# Mutating a minibinder against a transglycosylase SLT domain protein

The target is a transglycosylase SLT domain-containing protein from a Candidatus Saccharibacteria bacterium.

Target sequence: MIAMPLDMPVDVPVAQCIEIAANEFKVPEEILWAIRIVEGGRRGLVKKNKDGSIDVGVMQINSVHFKEFSGKYSVKPSWLVWNNCISVRAGAYRLSKEMARAKTFWRGVGSYHSRTPSLNRRYVEKIKATLVQHGRSARSLAKYAEQRFEDTMKVSYQPTL

Starting binder sequence: MFTDKEAKKLIKKLKKKMSPKQRKKYDKNVKKFGFDPLVALIYAQDILGVDYDEKTLRKILKE

Modelled complex:
């Protein structure tokens, strides 16, 4: 446990964070779980991208979003790297936002990765494959296909969970 | 683990090891993305192509 920030809010295990964040942001728990697996994210992970941006933490939050989280929600970039629940809630927030704007459920899911049609479709294929591999069917997600998602960032983004 | 103050000190030391091209890229992206000191320290090591452990960073901090 070498590089954790000393001012980081109290944290809990990833599975608990996913359940809570899914309920909080009204996004499918199964999708958040699958995103984590497809992204290969973990506490403390920093991956560099070719354009100089970085993807960080459990949900691989891209650094293009850092100023929004720090400016609007007082969330430090280092917390997105090291705090399970902050990373998962940030991912759930982003997923909620993309689902609210997308024409279809699966385009919303794919937009977590990219709005570019080919990249979006490939990401969705990975998500669906992950769900199948772990005994989770797209049928359990049918209830979301007709929902109108809203941008549901909670008033307090602080890790009070 | 490092405080924000310690991270800033380390960054100053690591930036001295950067080429002008590396330093320009570093400063641009730190400003563009709004890295806090700890993430900026991780990024400085990435720019230099080093992966120092905490023991080594503590030694650098004392220099």

Every structure and every verdict on binding here comes from computation, with nothing measured.

## Trial 1

What does Met1Ile + Asp36Val do to the binder? Predicted binding is much weaker, and the mutations are dropped. In the parent sequence, the best design so far, Met1 lies against target Ala3 and Leu6. Asp36, in a binder loop, rests on target Pro77 and hydrogen-bonds to Ser78, including its backbone. Valine's side chain cannot make those bonds, a plausible cost, but the variant has no reliable bound structure and either mutation could be responsible.

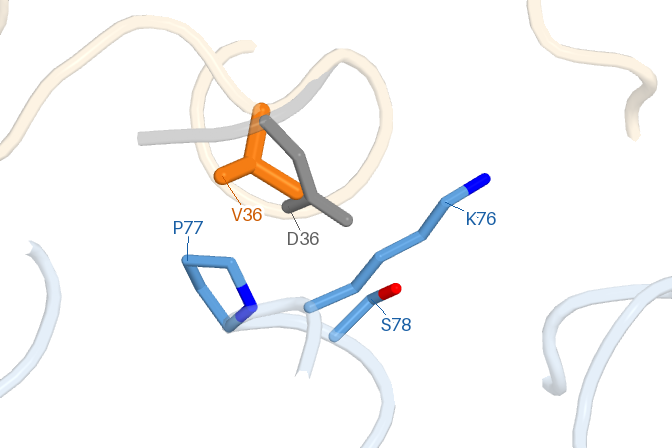
Asp36Val near target Lys76, Pro77 and Ser78, with the variant laid onto the earlier pose, the old side chain gray, the new one orange and the target's residues blue. Each close-up shows one of several predicted models, with close polar atoms joined by dashes; a bond that most other predictions lack is treated as absent in the text.

## Trial 2

How does Lys32Glu + Phe33Asn + Leu38Gln + Asp46Leu fare? It is predicted to bind far more weakly and is not kept. The parent's second helix presses Phe33 against target Gly52, Ser53, Ser63 and Val64, while Lys32 makes a backbone hydrogen bond with target Lys67. From the third helix, Leu38 meets target Pro5 and Ser78, and Asp46 forms a salt bridge with target Lys48. Two hydrophobic side chains turn polar, one charge flips and another disappears. With no dependable pose, we cannot apportion the loss.

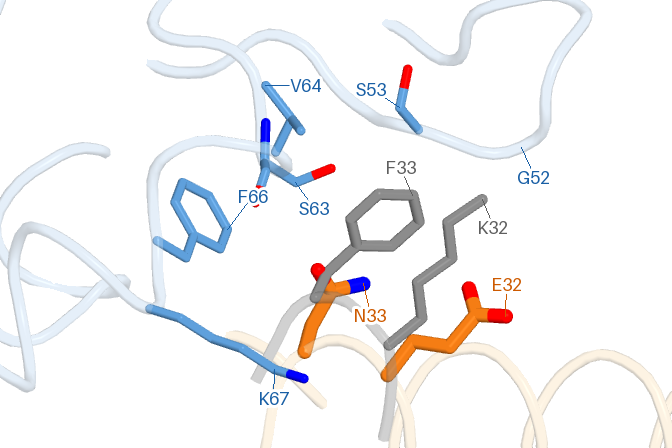
Phe33Asn and Lys32Glu with target Gly52, Ser53, Ser63, Val64, Phe66 and Lys67.

## Trial 3

What about adding just a hydroxyl, with Phe33Tyr? Predicted binding weakens, so phenylalanine stays. Both rings sit against the same target residues: Gly52, Ser53, Ser63 and Val64. The hydroxyl may be awkward to accommodate in these surroundings, but the contacts themselves offer no explanation.

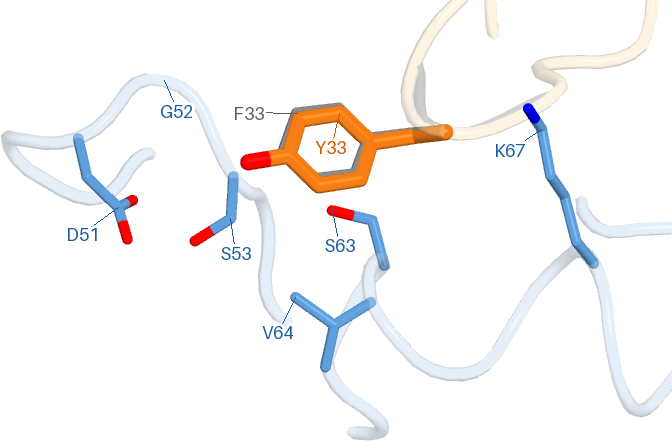
Phe33Tyr with target Asp51, Gly52, Ser53, Ser63, Val64 and Lys67.

## Trial 4

Where does Asn29Glu + Leu38Glu lead? To much weaker predicted binding, leaving the parent sequence in place. Binder Asn29 only grazes target Gly52, whereas Leu38 is seated against target Pro5 and Ser78. A carboxylate there might give up water without finding a positive partner. That makes position 38 the likelier cause, though it is not tested alone and the variant cannot be placed with confidence.

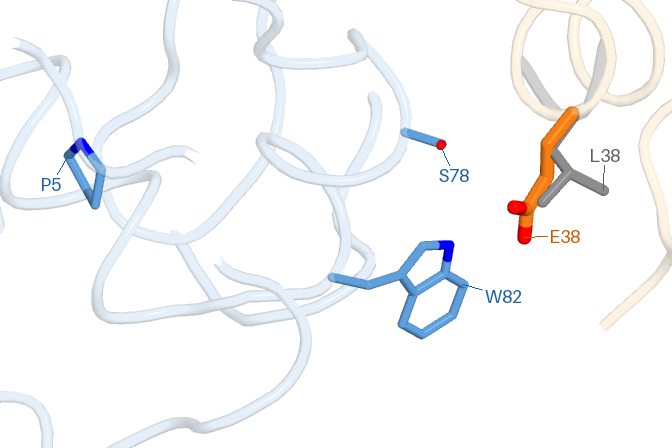
Leu38Glu with target Pro5, Ser78 and Trp82.

## Trial 5

What follows from Met1Trp + Lys32Gln + Phe33Val + Tyr43Ser? Predicted binding falls steeply, and the set is discarded. Tryptophan adds bulk where binder Met1 meets target Ala3 and Leu6, and glutamine removes the charge beside target Lys67. The other mutations take away the binder's Phe33 and Tyr43 rings, the first well packed and the second just brushing target Gly52. No trustworthy complex emerges to show which change matters.

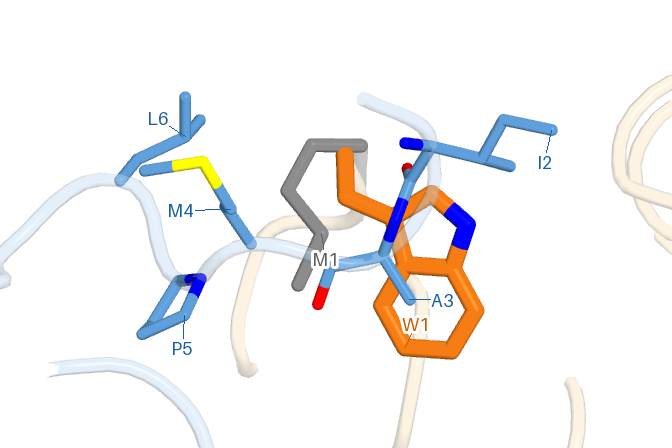
Met1Trp, with the variant laid onto the earlier pose, beside target Ile2, Ala3, Met4, Pro5 and Leu6.

## Trial 6

And if two mutations we have already met are paired, as Phe33Val + Leu38Glu? The prediction is for far weaker binding, so the parent stands. Valine offers less surface to target Ser63 and Val64, and branched residues like it sit less comfortably in helices. Glutamate puts a charge where leucine met target Pro5. The pose is again uncertain. Sharing Leu38Glu with trial 4 adds suspicion without isolating it.

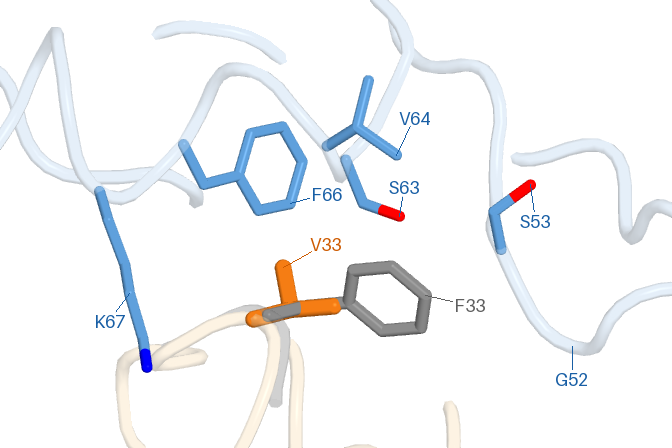
Phe33Val, with the variant laid onto the earlier pose, beside target Gly52, Ser53, Ser63, Val64, Phe66 and Lys67.

## Trial 7

What happens when a binder loop gains a side chain through Gly34Gln? Binding is predicted to be weaker, and glycine is retained. Gly34 only skims target Lys67 and Pro77. Glutamine does pack against Lys67, but binder Lys31 and Lys32 lose their backbone hydrogen bonds to it. Glycine can adopt backbone angles that strain other residues, so it may let the second helix end in a shape that receives this target lysine.

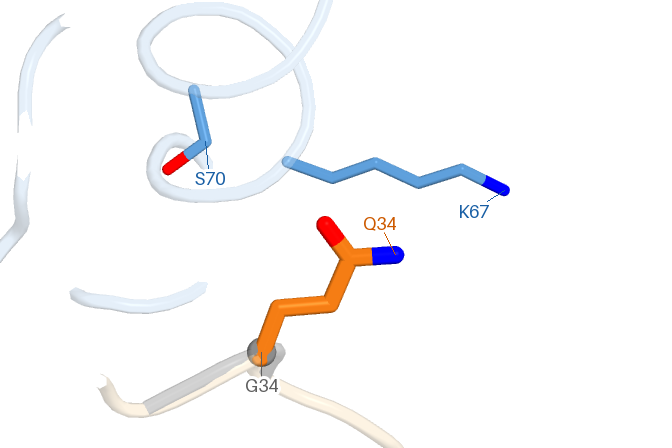
Gly34Gln with target Lys67 and Ser70.

## Trial 8

What is the effect of Lys32Met alone? Predicted binding becomes much weaker, with no credible pose, and lysine stays. Methionine is similarly long but uncharged. Binder Lys32 holds target Lys67 through a backbone hydrogen bond, which methionine could in principle make too, so that contact does not explain the loss. This mutation does show that changing position 32 can be enough, which complicates blaming position 33 in trials 2 and 5.

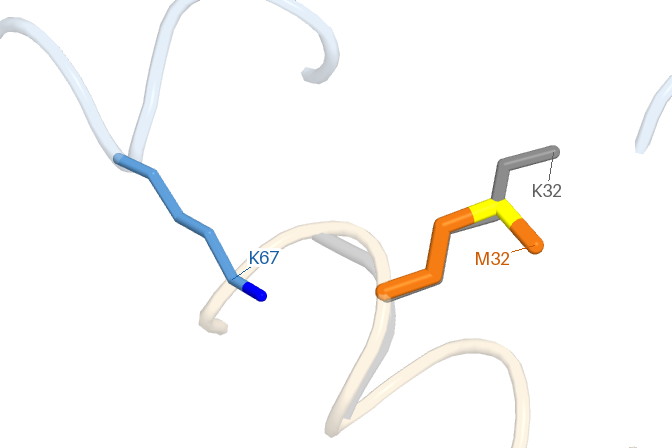
Lys32Met with target Lys67.

## Trial 9

How does the binder respond to Thr3Gly + Lys8Glu? Predicted binding is stronger, and this variant becomes the parent sequence. Binder position 3 makes only glancing contact with target Leu6 before and after, and position 8, in the first helix, has no consistent partner. Elsewhere, binder Phe2 settles against target Ala3 while Phe35 loses contact with target Ser63. A more flexible terminus or an altered charge balance could help, but neither mutation can take the credit alone.

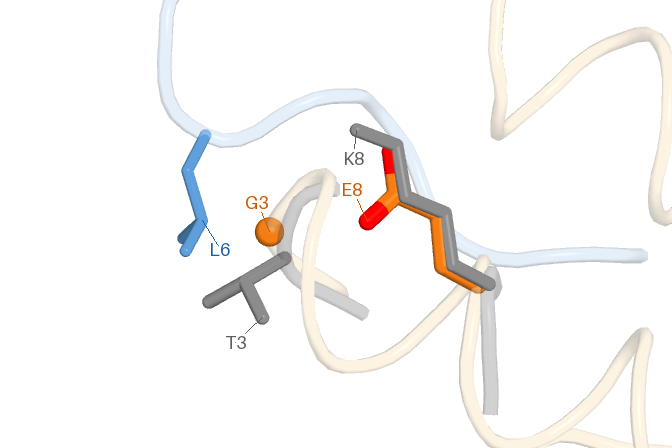
Thr3Gly and Lys8Glu with target Leu6.

## Trial 10

What does Leu38Pro do in the binder's third helix? It strengthens predicted binding and is carried forward. Proline keeps leucine's contacts with target Pro5 and Ser78. Binder Ile42 exchanges target Ile2 for Ala3, while binder Phe2 leaves target Ala3 and binder Asp36 leaves target Lys76. Proline disrupts the middle of a helix but often suits its first turn, as here. It may stiffen the helix start while keeping the surface nonpolar, unlike the glutamine and glutamate tried earlier.

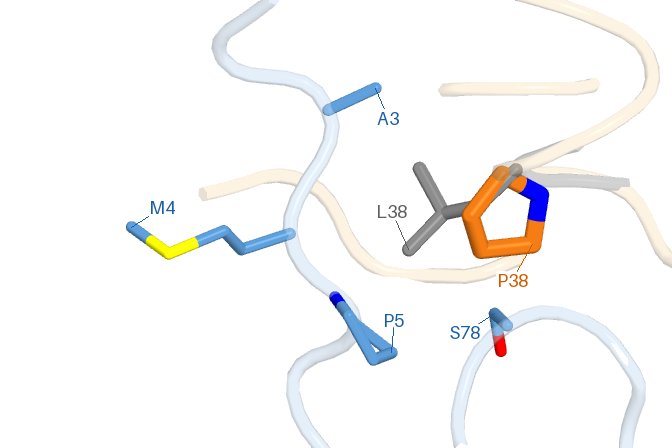
Leu38Pro with target Ala3, Met4, Pro5 and Ser78.

## Trial 11

What should we expect from Lys25Glu + Phe33Tyr + Asp46Lys + Glu54Asp? Stronger predicted binding is the result, and all four enter the parent sequence. Target Lys48 changes partners: its salt bridge with binder Asp46 is gone, and it pairs with Glu25, where lysine had no stable contact. The new Lys46 packs along target Val46 and Lys48 and hydrogen-bonds to the Val46 backbone.

Binder Tyr43, though unmutated, now lies against target Lys48 and Ile54 and hydrogen-bonds to the backbone of Gly52. Tyr33 keeps target Ser53, Ser63 and Val64 but releases Gly52, and binder Asp54 stays on target Ile2. The closer fit along the target's strands may explain the gain. Phe33Tyr was unfavorable alone in trial 3, so either its surroundings now suit it or the other mutations outweigh it.

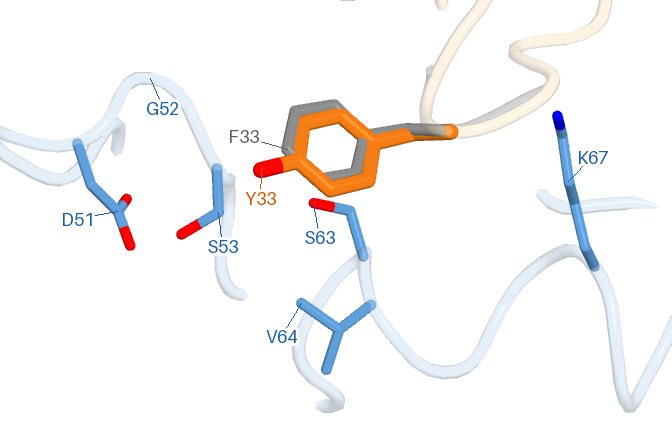
Phe33Tyr with target Asp51, Gly52, Ser53, Ser63, Val64 and Lys67.

## Trial 12

What comes of Met1Val + Glu25Lys + Tyr33Lys + Asp36Glu? Predicted binding drops sharply, and none is adopted. The binder moves to a different pose, giving up Met1's contacts with target Met4 and Leu6, Glu25's salt bridge, Tyr33's packing and Asp36's bonds to target Ser78. Now Val1 meets target Phe105 and Ala145, Lys33 bonds to the backbone of target Gln133, and Glu36 pairs with target Arg139. These new contacts appear to be poor compensation for the original site.

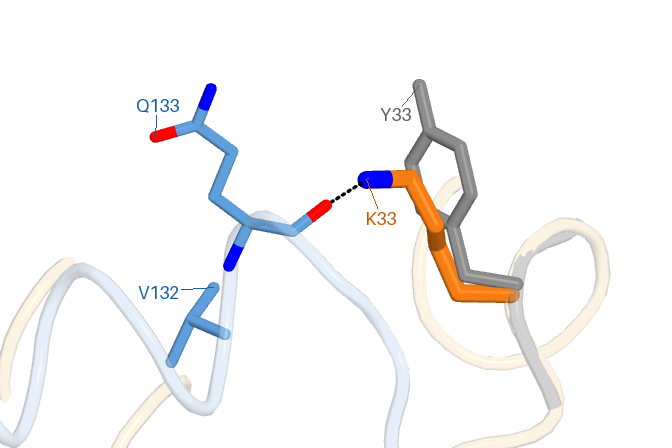
Tyr33Lys with target Val132 and Gln133, the old binder laid onto the new pose.

## Trial 13

What if Glu25Asp shortens an acidic side chain by one carbon? Predicted binding is essentially unchanged, and the parent keeps glutamate. Aspartate loses the salt bridge with target Lys48, presumably for lack of reach, and finds no lasting replacement. That bridge therefore seems dispensable, and is unlikely to account by itself for the gain in trial 11.

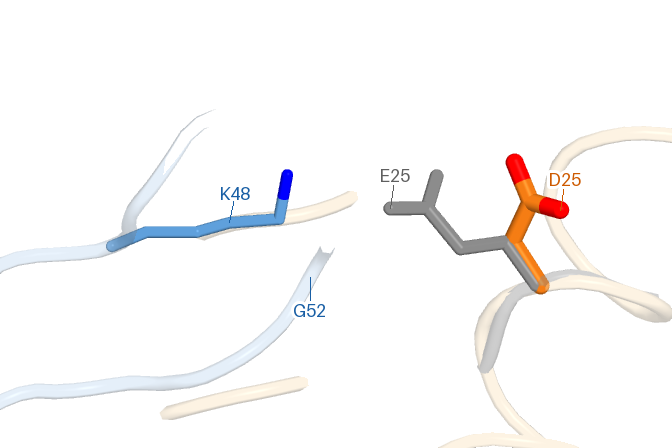
Glu25Asp with target Lys48 and Gly52.

## Trial 14

What does removing a charge with Asp54Asn do? It leaves predicted binding about the same, and aspartate remains. From the binder's fourth helix, both side chains rest against target Ile2. Isoleucine offers no charge to pair with, so it makes sense that a neutral residue of similar shape serves equally well.

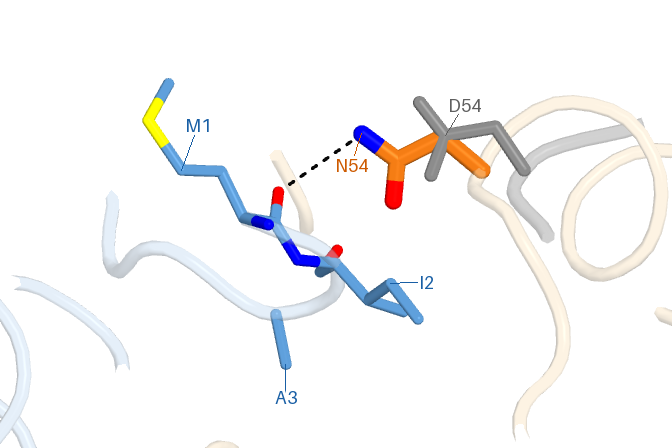
Asp54Asn with target Met1, Ile2 and Ala3.

## Trial 15

How does Tyr33Asn perform by itself? Predicted binding is far weaker, so tyrosine stays. Asparagine hydrogen-bonds to target Ser63 and the Gly52 backbone, and touches target Ile54 while losing Val64. Binder Lys32 moves onto target Gly52 and Ser53, and binder Asp4 gains a salt bridge with target Lys76. However, binder Lys31 and Lys32 both lose their backbone bonds to target Lys67, and binder Phe35 leaves target Ile54. The new polar contacts may draw the helix end out of its preferred position.

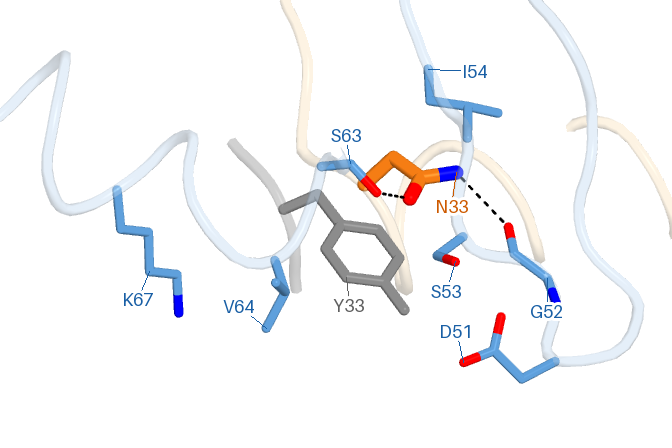
Tyr33Asn with target Asp51, Gly52, Ser53, Ile54, Ser63, Val64 and Lys67.

## Trial 16

And with no side chain at all, as in Tyr33Gly? Predicted binding holds about level, and the parent sequence is retained. Glycine lightly touches target Ser63, Phe66, Lys67 and Pro77. Binder Lys32 loses its backbone bond to target Lys67, but Lys31 keeps its own. The ring is evidently not essential in this background, so asparagine's cost more likely comes from the rearrangement it brings than from the missing aromatic surface.

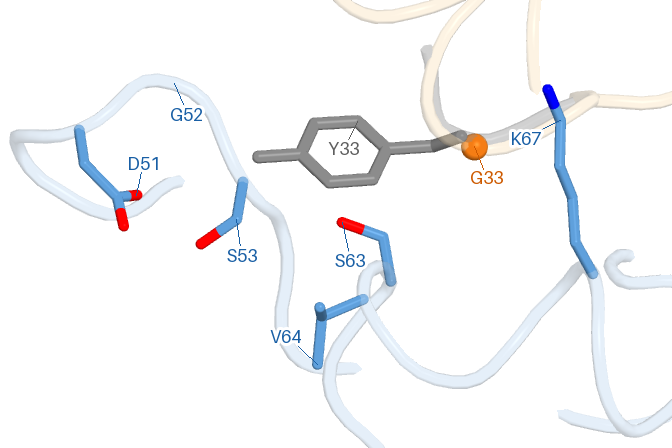
Tyr33Gly with target Asp51, Gly52, Ser53, Ser63, Val64 and Lys67.

## Trial 17

Where does Met1Phe + Lys32Asn + Pro38His + Tyr43Ile leave the binder? With much weaker predicted binding, and the set is rejected. Phenylalanine puts a rigid ring where Met1 met target Met4 and Leu6, and asparagine replaces the sensitive Lys32. Histidine is larger and more polar than the proline lying on target Ala3 and Ser78, and isoleucine lacks the hydroxyl that could bond to target Gly52. Without a convincing pose, these possible costs cannot be separated.

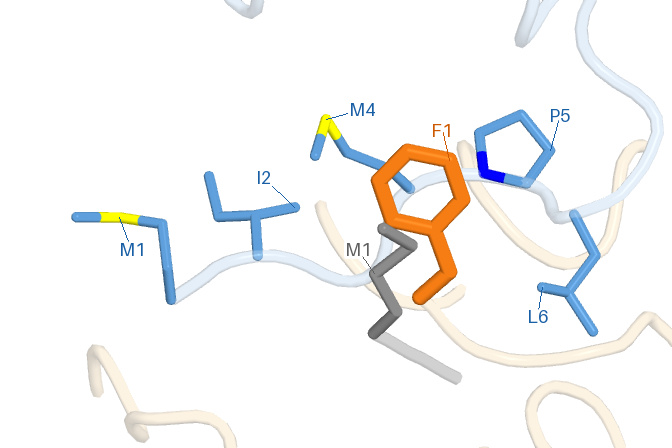
Met1Phe with target Met1, Ile2, Met4, Pro5 and Leu6.

## What this target wants from a binder

The best design comes from trial 11 and carries Thr3Gly + Lys8Glu + Lys25Glu + Phe33Tyr + Leu38Pro + Asp46Lys + Glu54Asp. Its interface is modelled with confidence, and its predicted binding is far stronger than the starting binder's.

Final binder sequence: MFGDKEAEKLIKKLKKKMSPKQRKEYDKNVKKYGFDPPVALIYAQKILGVDYDDKTLRKILKE

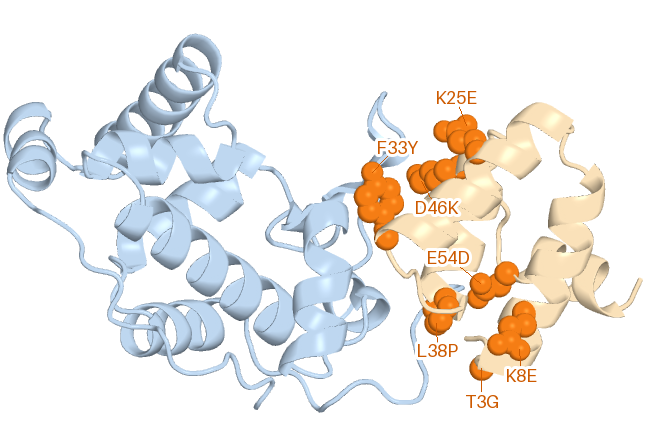
The whole final complex, with the target pale blue, the binder pale orange and side chains that differ from the start as orange spheres.

The predictions favor keeping Lys32 and Gly34, with the end of the binder's second helix making backbone hydrogen bonds to target Lys67. The following loop offers aromatic Phe35 to target Ile54, Ser63 and Phe66, and the short, hydrogen-bonding Asp36 to target Ser78. At binder position 38 they favor a compact, nonpolar proline over leucine.

Further along, the favored design sets hydrophobic Val39 against target Pro77 and Ser78, and Ile42 against target Ala3 and Val46. Tyr43 and Lys46 combine packing with hydrogen bonds to the target's strand backbone, while Met1 and Leu57 cover its N-terminal loop. These residues were not tested individually.

There is latitude at binder position 25 (glutamate or aspartate), 54 (aspartate or asparagine) and, in the final background, 33 (tyrosine or glycine). The predictions argue against methionine at 32, asparagine at 33 and glutamine at 34, each unfavorable alone. With less certainty, because they came only in combinations, they also discourage polar or charged residues at 38 and replacements for Met1 or Asp36.